Q: A histidine, able to both pack and hydrogen-bond through its ring, sits on a strand in this site. The target is a HicA-family addiction module toxin from Actinomycetes.

Target sequence: MVSDQPTRRVQKQLRDAGFSAERTSGSHTVWVNGSISITVPDGHRTISPGVYRNILKAIKEATE

The starting design is an 89-residue minibinder: MSEAEKALLEIARKYPKYNKYIYEFVKEAGKRGFFEAYNYLKTSLRKAGDKNPDAIADAILDDLLEYQDEIAELVRSGRFRRLLRRILR

How do they meet?

A: The binder's third helix lies against the target's strands, its fourth reaches that histidine, His28, and its fifth meets target Ile38 and Thr39. All structures and outcomes here are computed, and none has been measured experimentally.

Q: What happens with F34D+F35Y in the binder?

A: The pair is predicted to be deleterious. Binder Phe34 grazed target Thr39, while Phe35 covered target Arg23 to Ser25, Thr29 and Val30. The mutant has no reliable placement, so the cause is unclear.

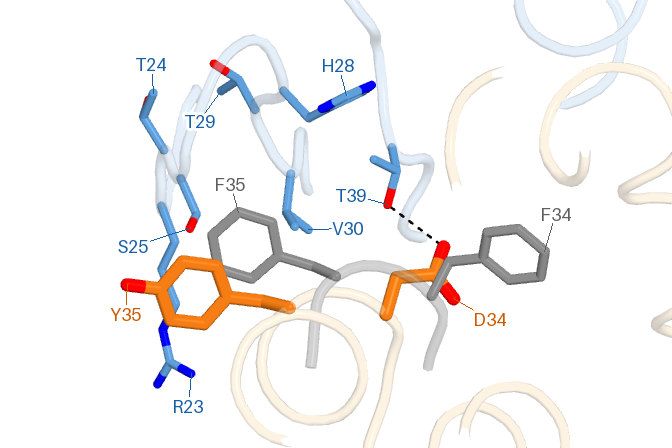
F34D+F35Y near target Arg23, Val30 and Thr39, with old side chains gray, new ones orange and target residues blue. These views use one predicted model apiece and draw its polar contacts as dashes; a bond that most other predictions lack is treated as absent in the text.

Q: And Y38F+D58E+L61E+D62L?

A: This is predicted to impair binding. All four original residues touched target His28, with Asp62 hydrogen-bonding to it and to target His44. No dependable complex emerges, perhaps because the histidines' surroundings are disrupted.

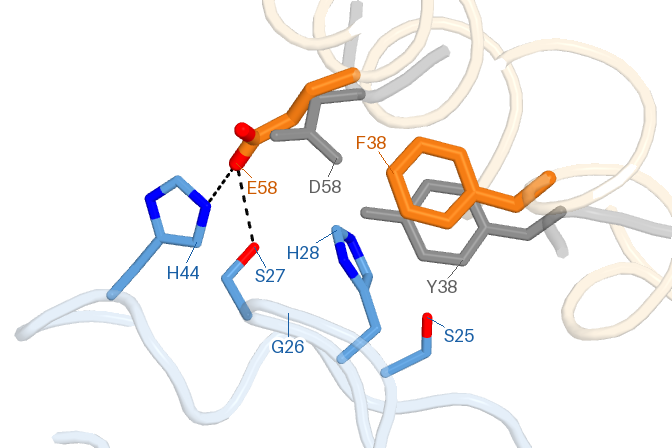
Y38F and D58E near target Ser25, His28 and His44.

Q: What about F34M+Y38L+Y67H+D69L?

A: It is predicted to be beneficial and becomes the working design. Binder Asp69 sat near the like-charged target Glu61, whereas Leu69 rests against target Ile38, Asn54 and Lys57. Met34 settles on target Thr39, His67 brushes target Asn54, and Leu38 keeps target Ser25 but loses His28. Trading repulsion for packing plausibly helps, though no change is isolated.

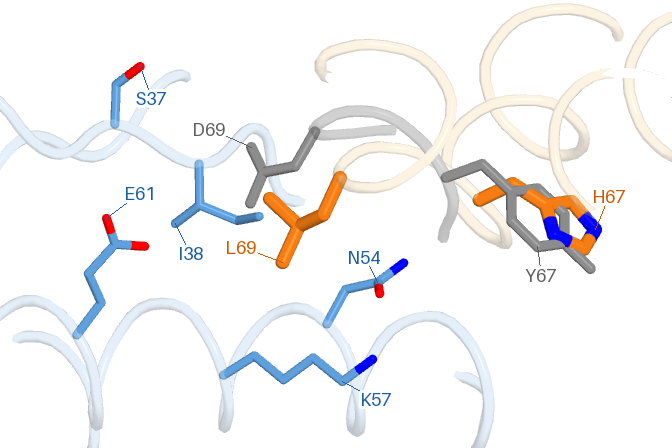
D69L and Y67H near target Ile38, Asn54, Lys57 and Glu61.

Q: From there, how does L38Y+Q68A fare?

A: The prediction is impaired binding. Tyr38 regains target His28, but alanine gives up Gln68's packing against target Ile38 and Thr39 and its hydrogen bonding to the latter, which may outweigh that gain.

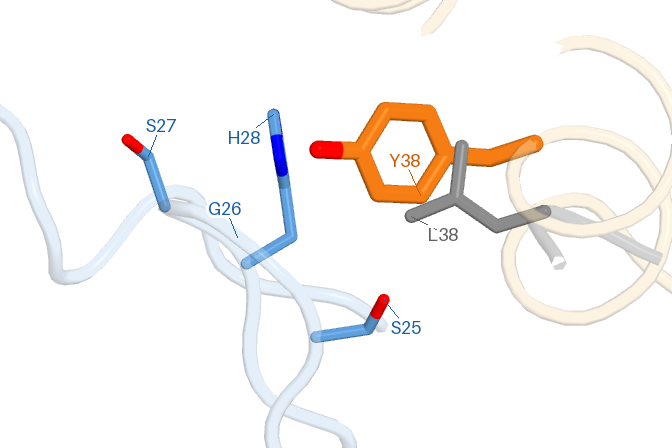
L38Y beside target Ser25 and His28.

Q: And N39L alone?

A: It is predicted to improve binding and is carried forward. Asn39 hydrogen-bonded to target Ser25, while leucine only skims it and target Arg23. The benefit may be indirect, as binder Phe35 gains target Thr29 and Val30, and Leu38 shifts onto target His28.

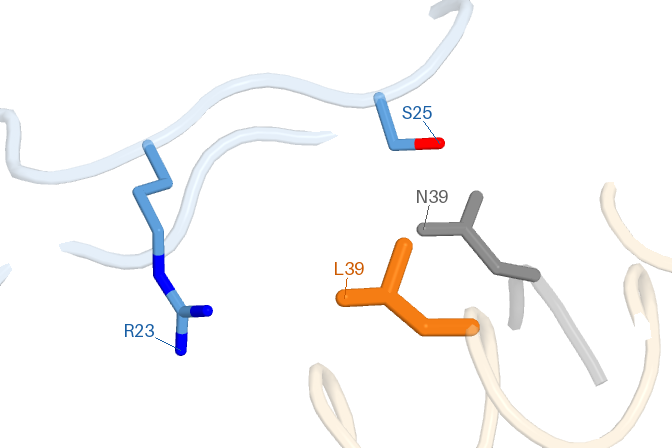
N39L beside target Arg23 and Ser25.

Q: What does E36Q+D62Q do?

A: It is predicted to be strongly deleterious. Glu36's salt bridge to target Arg23 disappears, along with Asp62's hydrogen bonds to target His28 and His44. Neutral amides seem poor substitutes for one or both acids.

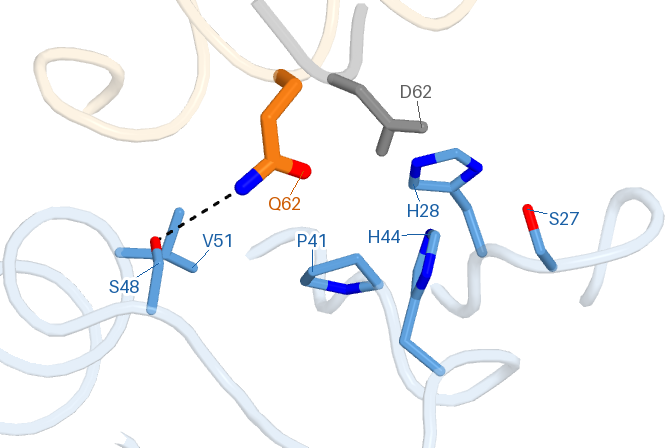
D62Q near target His28, Pro41 and His44.

Q: How about F35N?

A: Predicted binding is greatly impaired. Asparagine keeps target Val30 and hydrogen-bonds to target Ser37 and Thr39, but abandons the target's Arg23 to Ser25 stretch. Those bonds apparently cannot replace a broad ring lying across the strands.

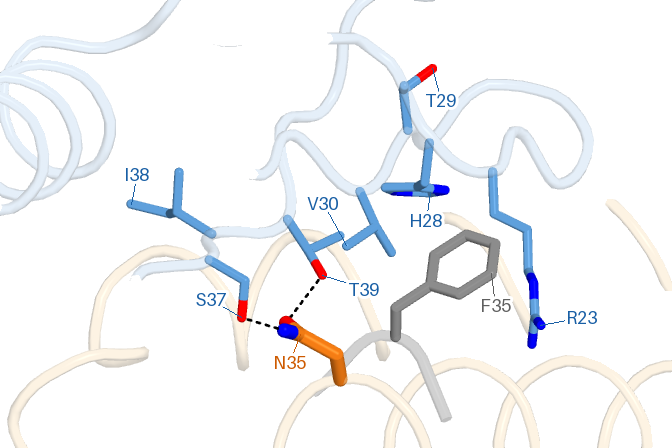
F35N near target Val30, Ser37 and Thr39.

Q: And L39E+D58Q+L61Y+Q68Y?

A: This mutant is predicted to be highly deleterious. Binder Asp58 and Leu61 lay against target His28, Gln68 held the target's Thr39 backbone, and Leu39 made only light contact. The new arrangement is too uncertain to assign blame.

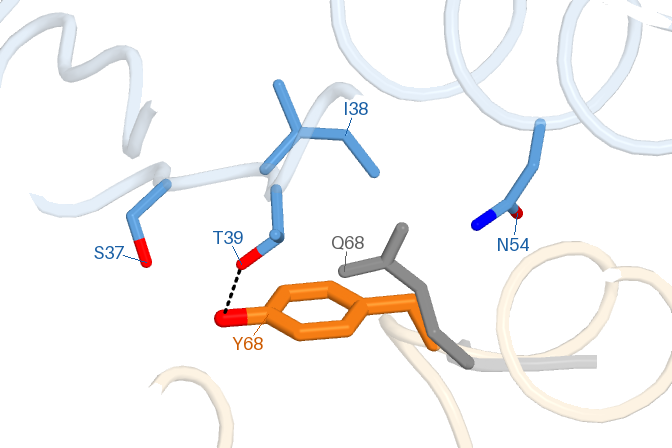
Q68Y near target Ile38, Thr39 and Asn54.

Q: What of F35Y+E66R?

A: Together they are predicted to impair binding sharply. Tyr35 gains a hydrogen bond to the target's Thr24 backbone but loses target Thr29 and the backbone bond to Thr39. Arg66 keeps target Gly50 but, unlike glutamate, misses Val51. Either change could be responsible.

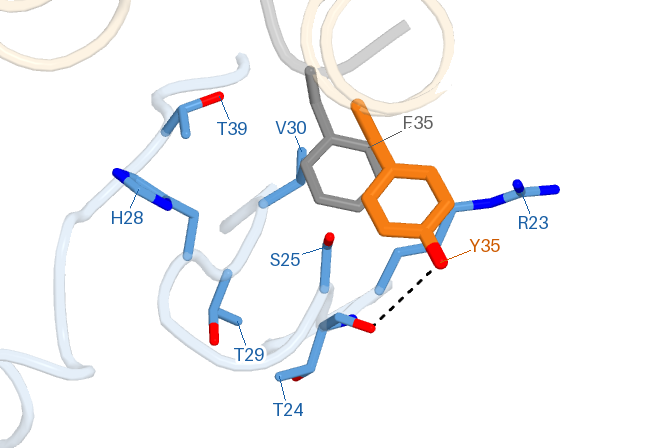
F35Y near target Thr24, Thr29 and Thr39.

Q: How does M34S+L65Y compare?

A: It is predicted to be very deleterious, with no trustworthy docking. Met34 only grazed target Thr39, while Leu65 nestled against target Thr39, Pro41 and Val51. Tyrosine may be too bulky there, although the serine could also contribute.

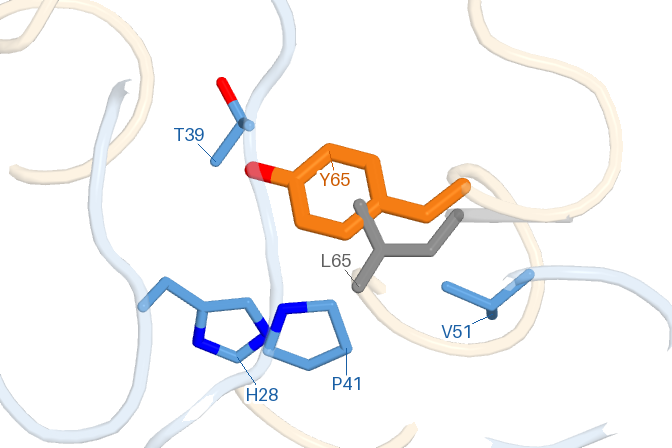
L65Y near target Thr39, Pro41 and Val51.

Q: And L61K+D62L?

A: A large impairment is predicted. Leu61 packed against target His28, and Asp62 bonded to both target histidines. The new contacts are uncertain, but a leucine side chain cannot make those hydrogen bonds.

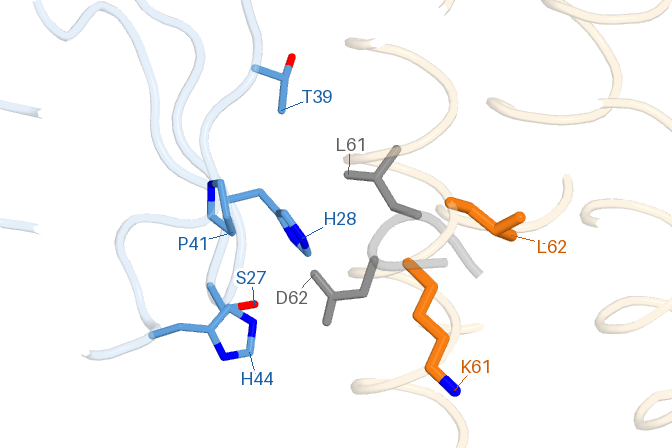
L61K+D62L laid onto the earlier design's pose, near target His28 and His44.

Q: What about L39V+L65F?

A: These are predicted to be strongly deleterious, leaving no credible pose. Leu39 was peripheral, so suspicion falls on another ring replacing Leu65 beside target Pro41, though the pair cannot prove it.

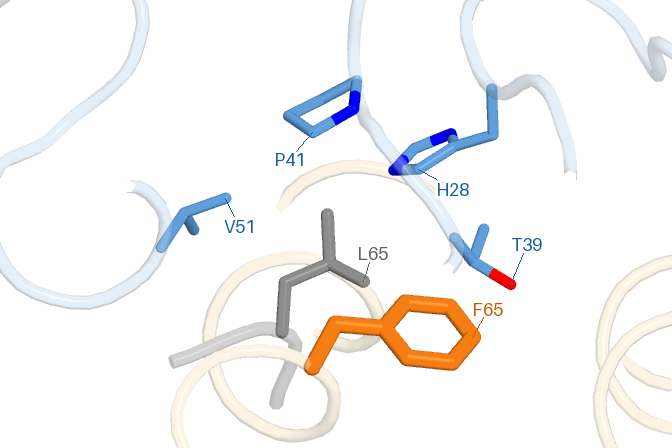
L65F near target Thr39, Pro41 and Val51.

Q: And F35V+L65K+E66H+L69Y?

A: The set is predicted to impair binding severely. The original residues spanned the site, from target Arg23 on a strand to target Lys57 on the helix. With no convincing complex, their separate roles stay unresolved.

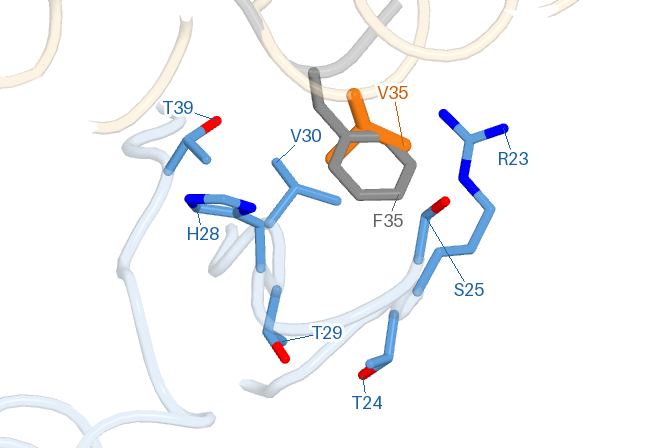
F35V laid onto the earlier design's pose, near target Arg23, Thr29 and Val30.

Q: What does L65Q do by itself?

A: It is predicted to be deleterious. Glutamine retains target Pro41 and Val51 and hydrogen-bonds to the target's Thr39 backbone, but binder Gln68 stops packing against that threonine and Leu69 loses target Ile38. The patch seems to prefer an aliphatic side chain.

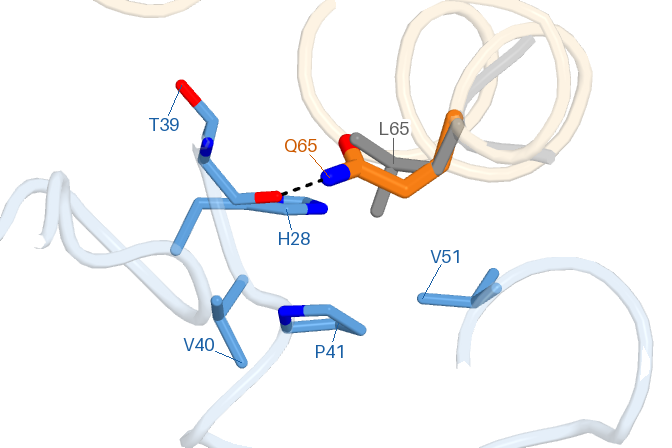
L65Q beside target Thr39, Pro41 and Val51.

Q: And D62K?

A: This charge reversal is predicted to be highly deleterious. Lysine loses the bonds to target His28 and His44 and merely brushes target Ser48 and Val51. Binder Asp58 also loses its bond to target His28. A short acid probably suits these histidines, consistent with the leucine and glutamine mutants.

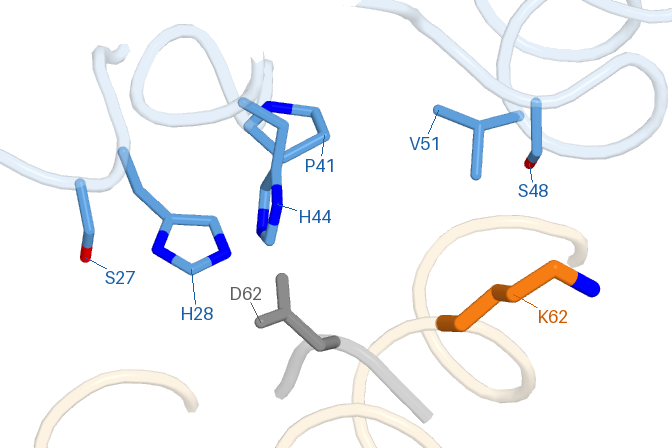
D62K near target His28, His44 and Ser48.

Q: How about F25M+A72I?

A: The pair is predicted to improve binding greatly and joins the working design. Neither position holds a stable target contact before or after. Binder Asp62 gains packing against target His44, and Glu66 trades target Gly50 for a hydrogen bond to Ser48, but these shifts hardly explain so large an effect.

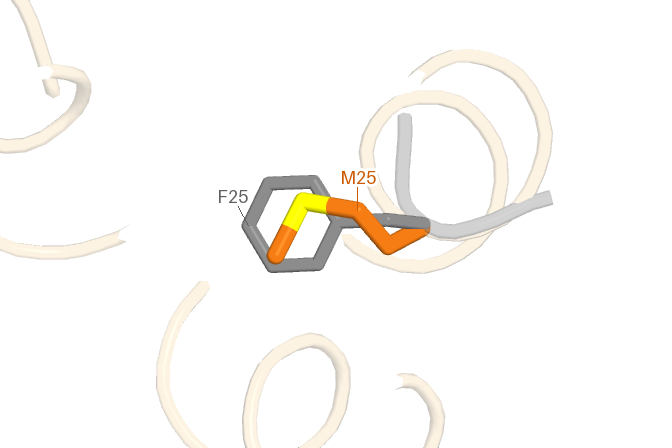
F25M, with no target residue close enough to be drawn.

Q: And E66P+L84A?

A: This is predicted to be beneficial, and both changes are kept. Proline gives up the bond to target Ser48 but sits against target Gly50 and Val51, preserving the backbone bond to target Asn54. Binder position 84 has no lasting contact either way. The compact ring may suit that nonpolar spot, though its effect is not isolated.

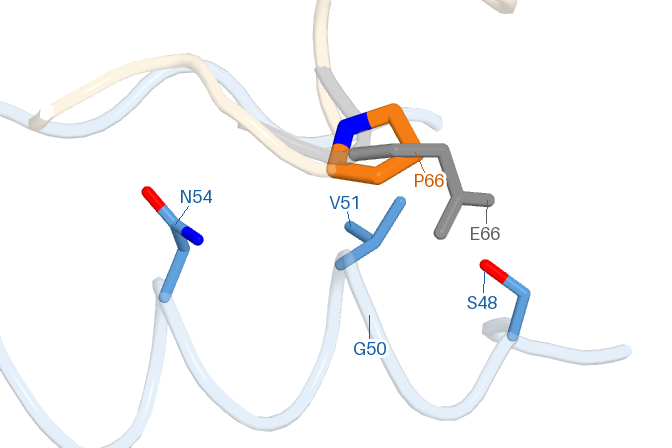
E66P near target Gly50, Val51 and Asn54.

Q: What happens with V26I+D63N+H67Y+L69N?

A: Binding is predicted to be greatly impaired. Leu69 lay against target Ile38, Asn54 and Lys57, whereas asparagine only skims Asn54. Binder positions 26 and 63 remain off the interface and 67 remains marginal, making the lost leucine a likely but unproven cause.

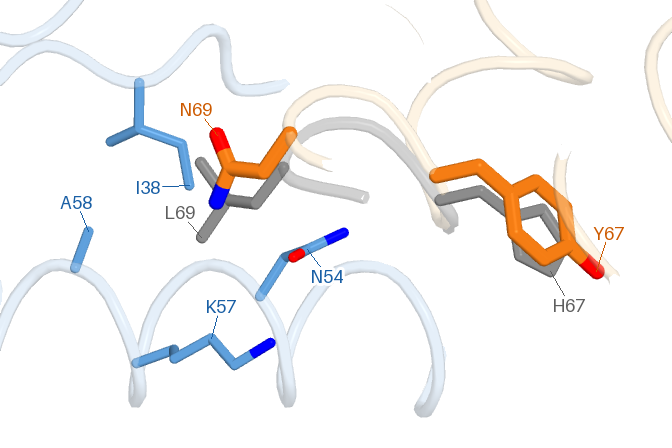
L69N and H67Y near target Ile38, Asn54 and Lys57.

Q: And L61Y?

A: It is predicted to be strongly deleterious. Tyrosine keeps leucine's contact with target His28 and adds packing and a hydrogen bond to target Thr39, so the contacts do not explain the result.

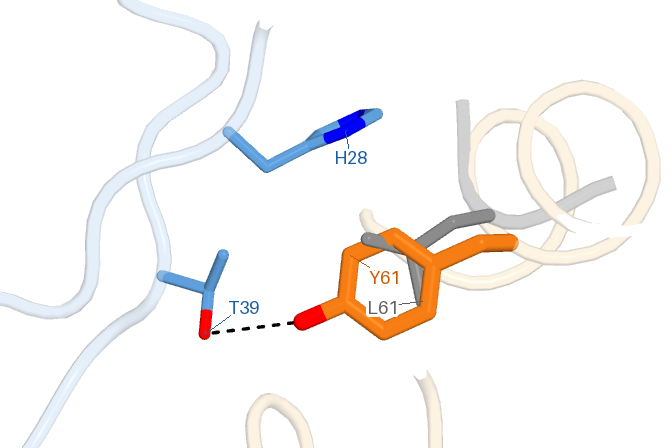
L61Y beside target His28 and Thr39.

Q: Which design comes out best overall?

A: The one carrying F25M+F34M+Y38L+N39L+E66P+Y67H+D69L+A72I+L84A, which has a confidently modelled interface and is predicted to bind far better than the start.

Its sequence: MSEAEKALLEIARKYPKYNKYIYEMVKEAGKRGMFEALLYLKTSLRKAGDKNPDAIADAILDDLLPHQLEIIELVRSGRFRRLARRILR

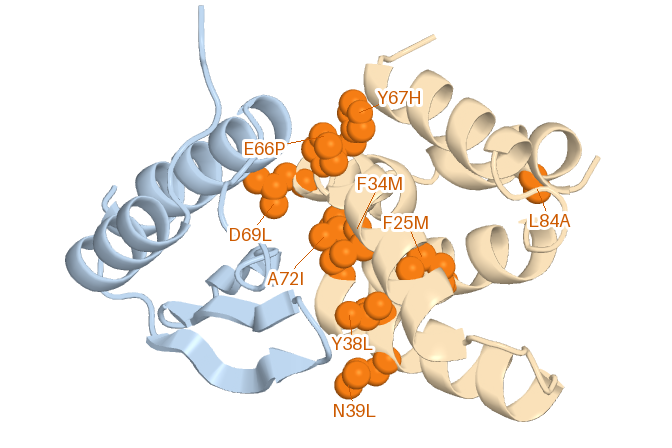
The final complex, with the target pale blue, the binder pale orange and side chains that differ from the start as orange spheres.

Q: So what does this target want from a binder?

A: The predictions favor Phe35 across the target's strands, with Glu36 pairing with target Arg23. They favor a short acid, Asp62, bonding to target His28 and His44, with Asp58 and Leu61 alongside. Leu65 suits target Thr39 and Pro41, and Gln68 reaches that threonine's backbone. Toward the target's helix, the preferred designs carry nonpolar Pro66 and Leu69. Leu39 at the rim and the Met25 and Ile72 pair outside the interface are also favored.

They argue against asparagine at binder position 35, tyrosine at 61, lysine at 62 and glutamine at 65. More tentatively, they disfavor aromatic rings at 65, the loss of Gln68 and a small polar residue at 69. Added hydrogen bonds do not guarantee better predicted binding, particularly when they cost nonpolar packing.